# A minibinder against a Xenorhabdus PepSY domain

A tyrosine on the target's last strand sits in the middle of this site, with acidic side chains nearby and a terminal arginine just beyond. The target is a PepSY domain-containing protein from Xenorhabdus, and the binder is a 64-residue miniprotein. All structures and binding outcomes here are computed, not measured.

Target sequence: MKLGESENSNDENVLLKVDKKYTSFLFKAINAANDEAKKRNIDIKNHYISFKKAICRESNKELYLVYFYEIEVTSDNWMDLSSGDLKDIEVTMDANTGEIISIYGSR

Starting binder: EIYVYPNGDGKVRIIVEKKKDKNGEPFYLVQTFYKDDDDDDPNRYRRRIEVFYSEEDLEAFLSQ

Here is the predicted structure of the unmutated complex.
């Protein structure tokens, strides 16, 4: 399920509508990612943003992953991208508390 | 679904996402985040990407 998928049901001019239950999570994630991007001289304003649900296998906690990435990883390009040269930032949050659990910044 | 596998010392993080390729075939995208021994930046990680089409191969990878 994608956050923007419902926009086609109501208004053809809507490019993206974020469910309001995710708004505070997105603000937190964007602020944290921007701070991390500044440390690394990464310009995330030209990145894709994805907002995905995940589950921690050890604790069964529900997590929100907010990922800022330049290139979509696919089954066709993953070998070329495996070197870790991507300038991505990922923010992991506890879906229940809103706490930022981790921030990943690639080298 | 996306699963996150943290290790107990916090130095390795594995994210597993089941996706479909362009032909509709399911596969697992696995991203392993690990920290270089001499890197003291708490947020900087190296990333390794793997793709598996079978659960057997995925489970073998996760068992190491």
């Amino acid at each position: 399920m994608k956050l923007g998928e419902s926009e086609n049901s109501n208004d053809e001019n809507v490019l993206l509508k974020v469910d309001k239950k995710y708004t505070s999570f997105l603000f937190k994630a964007i602020n944290a990612a921007n701070d991390e991007a500044k440390k690394r001289n990464i310009d995330i304003k030209n990145h894709y943003i994805s907002f995905k649900k995940a589950i921690c296998r050890e604790s069964n906690k529900e997590l929100y992953l907010v990922y800022f990435y330049e290139i979509e990883v696919t089954s066709d390009n993953w070998m070329d991208l495996s070197s870790g040269d991507l300038k991505d930032i990922e923010v992991t949050m506890d879906a229940n508390t809103g706490e930022i659990i981790s921030i990943y910044g690639s080298r | 679904e996306i699963y996150v596998y943290p290790n107990g010392d916090g130095k390795v993080r594995i994210i597993v996402e089941k996706k479909k390729d362009k032909n509709g075939e399911p596969f697992y995208l696995v991203q392993t985040f690990y920290k270089d021994d001499d890197d003291d930046d708490p947020n900087r990680y190296r990333r390794r990407i793997e793709v598996f089409y079978s659960e057997e191969d995925l489970e073998a990878f996760l068992s190491q």

That tyrosine is the target's Tyr104. The binder's first strand pairs with the target's Ile55 and Arg57, while its fourth runs past Tyr104 and pairs with Gly105. Each variant is compared with the parent sequence, the best design up to that point.

## The first strand and the face toward Tyr104

The Y3F+V4M variant is predicted to bind about as well as the parent sequence. The binder's Phe3 rests on the target's Ile55 and Arg57 as tyrosine does, so the hydroxyl appears dispensable. Met4 keeps the backbone pairing and additionally reaches the target's Cys56, to no evident benefit. Neither edit is kept.

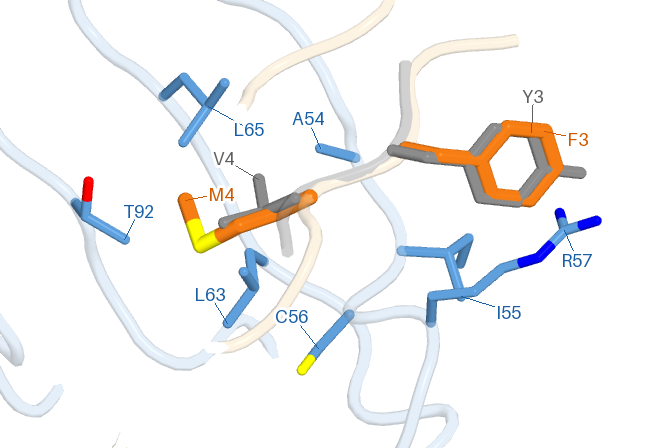
Y3F+V4M near the target's Ile55, Cys56 and Arg57, with old side chains gray, new ones orange and target residues blue. These views use one predicted model apiece and draw its polar contacts as dashes; some don't hold up in repeat predictions, and the text doesn't count them.

F27M+F33L seems to leave predicted affinity intact. The binder's Met27 still lies against the target's Ser75, while Leu33 gives up Tyr104 and only grazes Glu90. New packing on the target's Asp76 and Trp78 may offset that loss. The parent sequence stays.

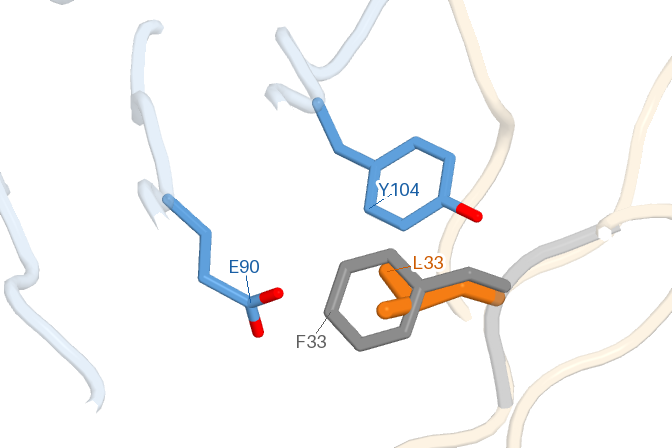
F33L beside the target's Glu90 and Tyr104.

The model says F33Y+R46E leaves the interface about as strong as before. The binder's Tyr33 keeps the contact with the target's Tyr104. Glu46 turns a like-charge pairing with the target's Arg107 into a salt bridge, but the binder's Asp39 loses its own bridge to that arginine, so one may simply replace the other. These edits are set aside.

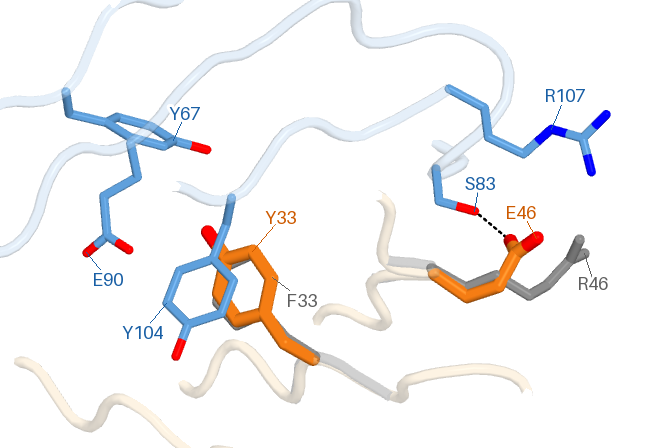
F33Y+R46E with the target's Glu90, Tyr104 and Arg107.

## The fourth strand and its preceding loop

The L29M+R47F variant loses predicted strength against the parent sequence and is dropped. The binder's Met29 covers the target's Val73 as leucine does. Phe47 touches the target's Leu86 and Ser106 but cannot form arginine's salt bridge with Asp88. Leaving that carboxylate beside a nonpolar ring is the likelier cost.

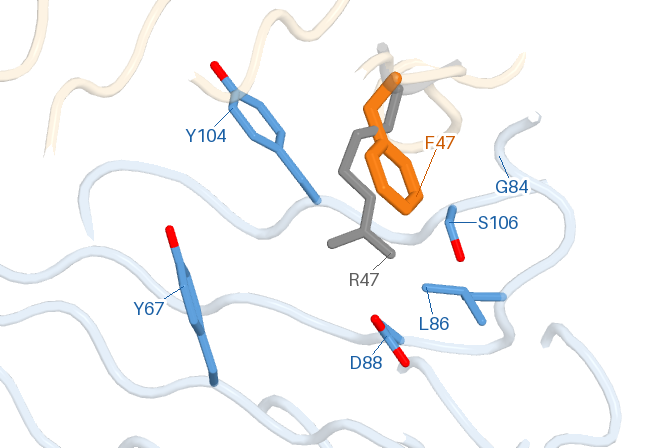
R47F near the target's Leu86, Asp88 and Ser106.

R47Q+E50Y has a neutral influence on modelled binding. The binder's Gln47 also lacks the salt bridge, but it hydrogen-bonds to the target's Tyr67 and Ser106, while Tyr50 hardly reaches Trp78. This suggests that polar bonding can stand in for charge at position 47. The parent sequence is unchanged.

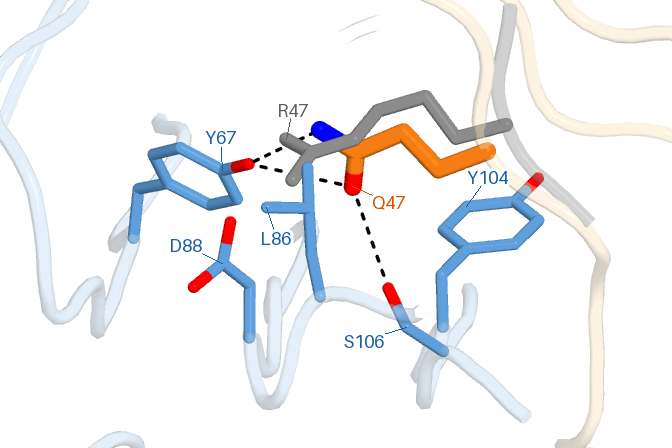
R47Q among the target's Tyr67, Leu86, Asp88 and Ser106.

Should N43A+Y53W be made, recognition is expected to continue essentially unaltered. The binder's Ala43 loses the hydrogen bond to the target's Glu36 but retains the backbone bonds to Arg40 and Gly105, which may be what matters here. Trp53 settles against the target's Ser75. Neither edit carries forward.

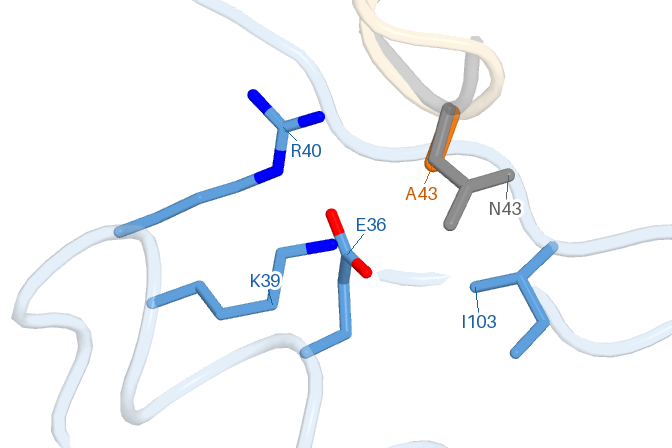
N43A near the target's Glu36, Arg40 and Ile103.

The F33Y+R47K variant is predicted to bind better, and it becomes the parent sequence. The binder's Tyr33 stays on the target's Tyr104 and now donates a hydrogen bond to Glu90. Lys47 keeps the bridge to the target's Asp88 while adding a hydrogen bond to Tyr67 and contact with Ser106. F33Y alongside R46E gives neither the Glu90 bond nor a gain, so its effect may depend on its surroundings.

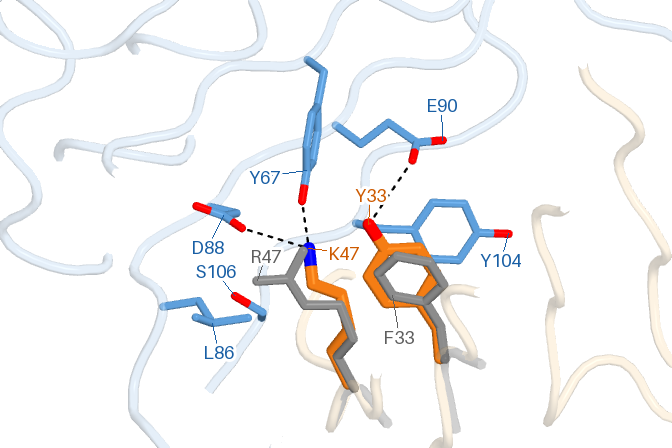
F33Y+R47K with the target's Tyr67, Asp88, Glu90 and Tyr104.

## Aromatic positions across the sheet

F27T+Y33K seems to diminish predicted affinity and is discarded. The binder's Lys33 forms a salt bridge with the target's Glu90, but the short Thr27 no longer holds Ser75. The binder's Lys19 also loses the target's Glu72, and Gln31 its bond to Tyr67. One new ion pair apparently cannot repay these scattered losses.

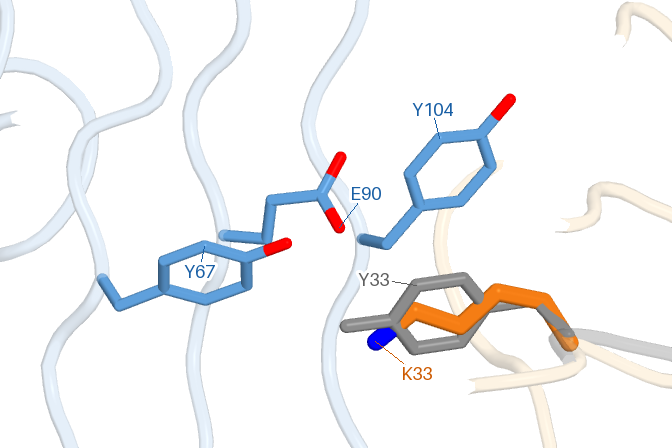
Y33K near the target's Tyr67, Glu90 and Tyr104.

The model says Y3W+F27L weakens the interface, so the parent sequence stands. The binder's Trp3 meets the same target residues as tyrosine, but Leu27 only brushes Ser75. The binder's Gln31 and Lys47 both lose their bonds to the target's Tyr67. Position 27 may need the reach of phenylalanine or methionine, though the bulkier Trp3 could share the blame.

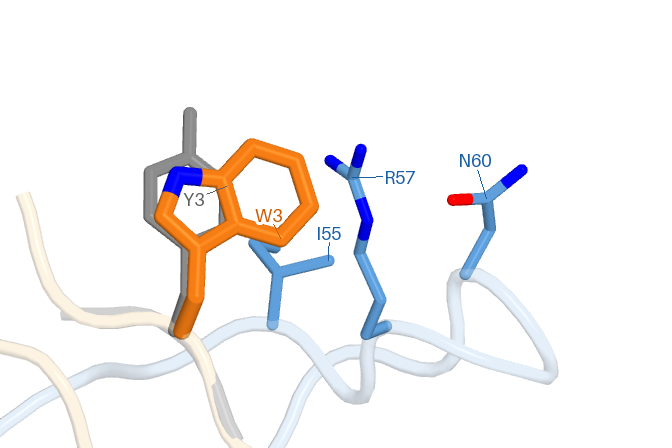
Y3W beside the target's Ile55 and Arg57.

The Y45N+Y53L variant loses computed strength and is not kept. The binder's Tyr45 lies on the target's Tyr104 and pairs backbone to backbone with Gly105 and Arg107. Asn45 still touches Tyr104 and bonds to Arg40 and Gly105, but the strand pairing disappears. Leu53 makes no lasting contact, and the binder's Arg13 loses its bonds to the target's Glu90 and Thr92. The tyrosine plausibly helps hold the two sheets in register.

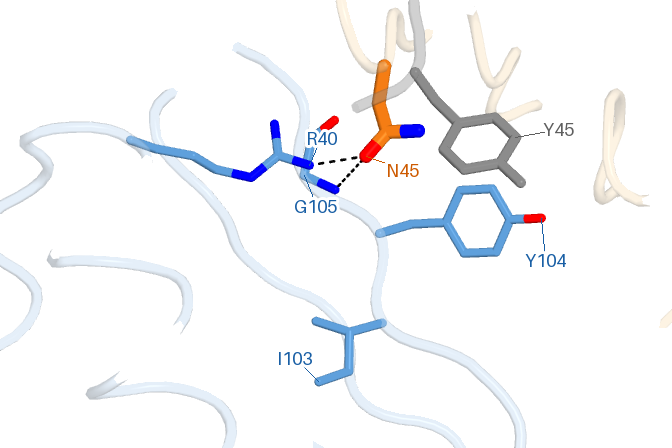
Y45N near the target's Arg40, Tyr104 and Gly105.

F27Y+K47R has a neutral influence on predicted binding. The binder's Tyr27 adds a hydrogen bond to the backbone of the target's Ser75, while Arg47 keeps the Asp88 bridge but gives up the bond to Tyr67. The two changes may cancel, or either basic residue may serve. Phe27 and Lys47 stay.

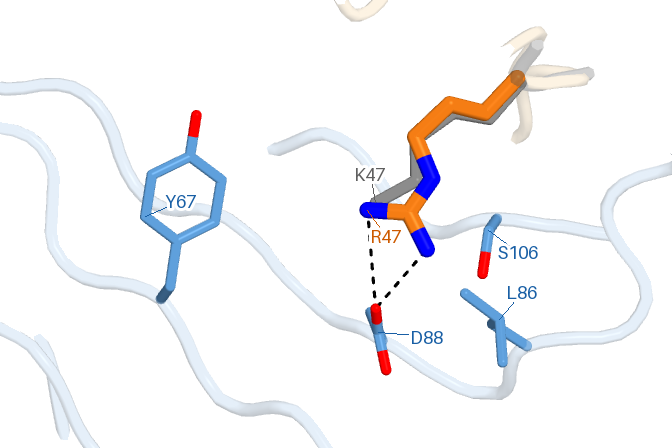
K47R with the target's Tyr67, Leu86 and Asp88.

Should D21H+Y45V be made, recognition is expected to deteriorate sharply, and the variant is dropped. The binder's His21 gains hydrogen bonds to the target's Ser75 and Asp76, though Lys22 loses its bridge to Asp76. Val45 only skims the target's Tyr104 and its neighbors, and the backbone pairing again vanishes. Both replacements of Tyr45 undo that pairing, which points to this position as the main cause.

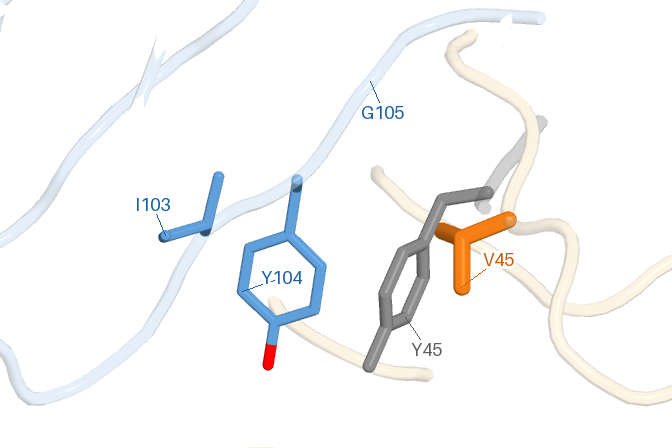
Y45V beside the target's Ile103, Tyr104 and Gly105.

## The paired edge along Ile55 to Glu58

The V4E+P6H variant is predicted to bind better and becomes the parent sequence. The binder's Glu4 preserves valine's backbone pairing and its contact with the target's Leu63. His6 replaces proline's packing with backbone and side-chain hydrogen bonds to the target's Glu58. Proline has no amide hydrogen to donate, so replacing it may extend the bonding along this edge. The contacts do not show what Glu4 adds.

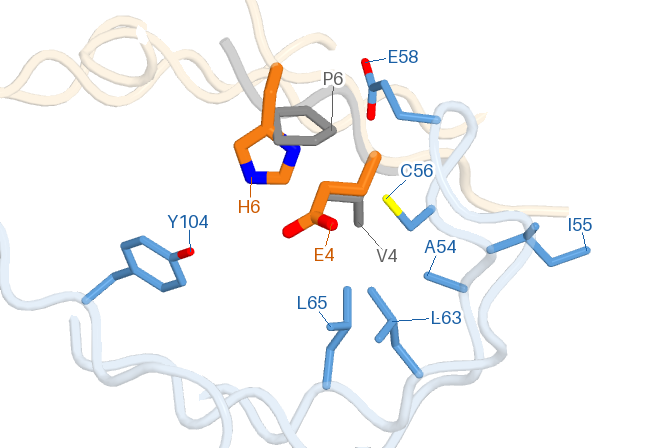
V4E+P6H near the target's Ile55, Cys56, Glu58 and Leu63.

E4V+Q31Y seems to diminish predicted affinity and is not adopted. The binder's Val4 makes the same contacts as glutamate, and Tyr31 gains packing on the target's Tyr67 and Val73. More contact does not guarantee a better design, and the contacts leave this decline unexplained.

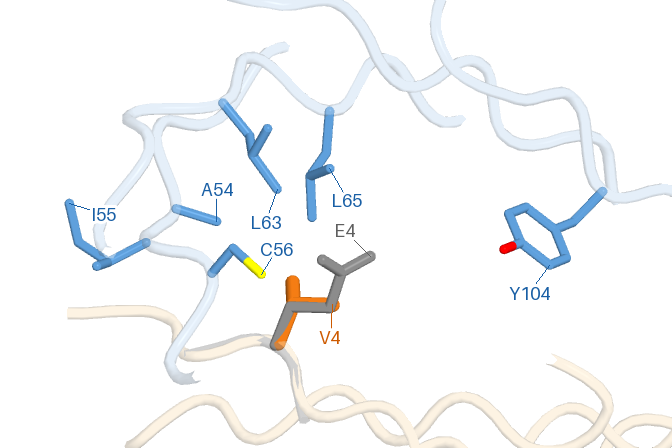
E4V near the target's Ile55, Cys56 and Leu63.

The model says H6P+R13A greatly weakens the interface, so both are rejected. The binder's Pro6 forfeits the hydrogen bonds to the target's Glu58. Ala13 still touches the target's Tyr104 but loses arginine's salt bridge to Glu90 and its hydrogen bonds to Thr92 and Tyr104. The binder's Tyr33 also releases Glu90. Two polar anchors go at once, and their shares cannot be separated.

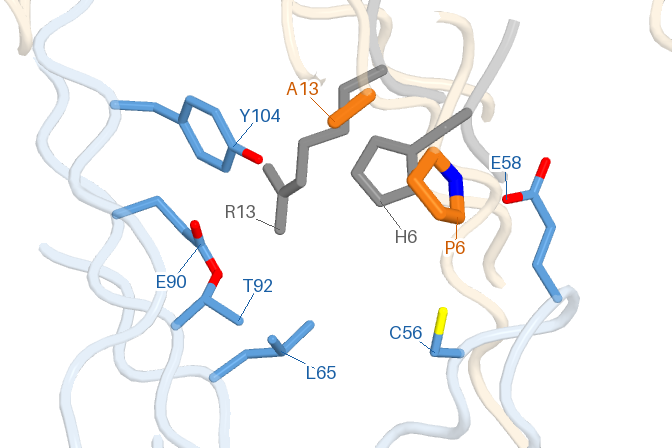
H6P+R13A with the target's Glu58, Glu90, Thr92 and Tyr104.

The E4A+K19L variant loses predicted strength, and the parent sequence remains. The binder's Ala4 keeps the backbone pairing but falls short of the target's Leu63. Leu19 escapes the like charge of the target's Lys52 yet surrenders the salt bridge to Glu72. The bond from the binder's Tyr33 to Glu90 is lost too, so several changes could contribute.

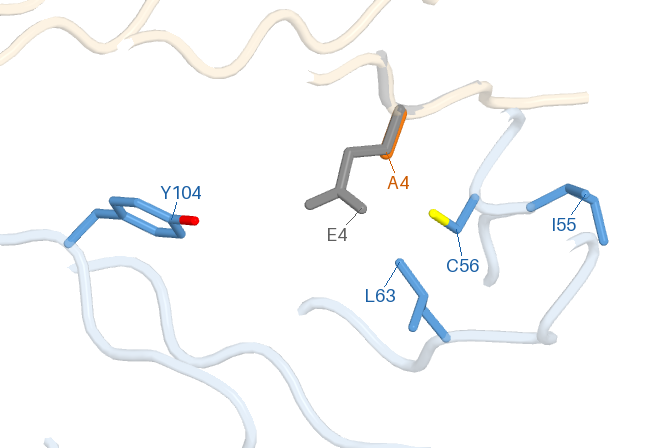
E4A near the target's Ile55, Cys56 and Leu63.

E4N+R46W strongly disfavors modelled binding and is discarded. The binder's Asn4 retains glutamate's contacts, and Trp46 lies against the target's Arg107 without arginine's charge repulsion. The binder's Tyr33 again loses the target's Glu90, but the contacts do not account for so large a drop.

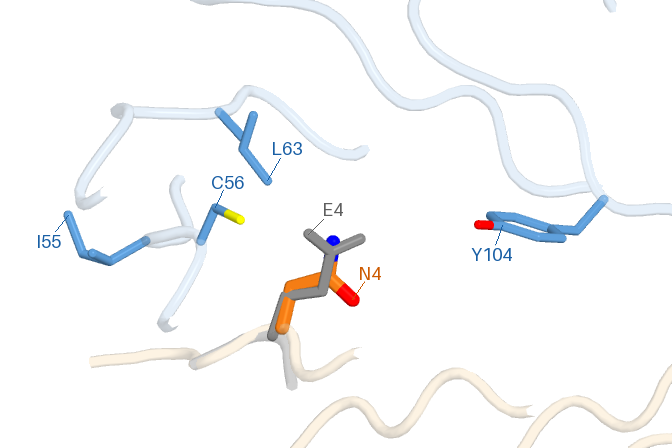
E4N beside the target's Ile55, Cys56 and Leu63.

## The complete interface

The best design carries V4E+P6H+F33Y+R47K. It is predicted to bind far better than the starting binder, with a confidently modelled interface.

Final binder: EIYEYHNGDGKVRIIVEKKKDKNGEPFYLVQTYYKDDDDDDPNRYRKRIEVFYSEEDLEAFLSQ

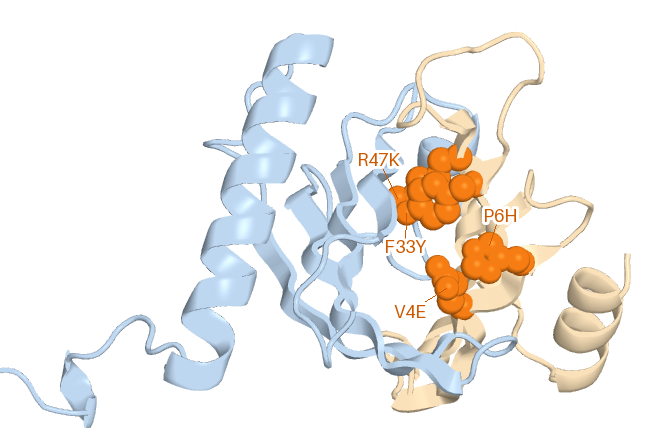
The final complex, with the target pale blue, the binder pale orange and side chains that differ from the start as orange spheres.

The predictions favor a binder that pairs with two target strands. Along the target's Ile55 to Glu58, they favor glutamate at binder position 4 and a hydrogen-bonding histidine at 6. Every variant replacing Glu4 fares worse, although each carries a second edit. Along the target's Tyr104 to Arg107, they favor tyrosine at binder position 45, with its backbone pairing intact.

Between these edges, the target's acidic residues appear to want polar partners: the binder's Arg13 and Tyr33 for Glu90, lysine or arginine at 47 for Asp88, and Lys19 for Glu72. Binder position 27 seems to need a side chain long enough to lie on the target's Ser75.

The predictions argue against smaller residues at binder position 45, stripping Arg13, threonine or leucine at 27, and phenylalanine at 47. They also caution against tyrosine at 31 and tryptophan at 3 or 46. Because the edits come in pairs, these warnings are inferences, best supported for position 45.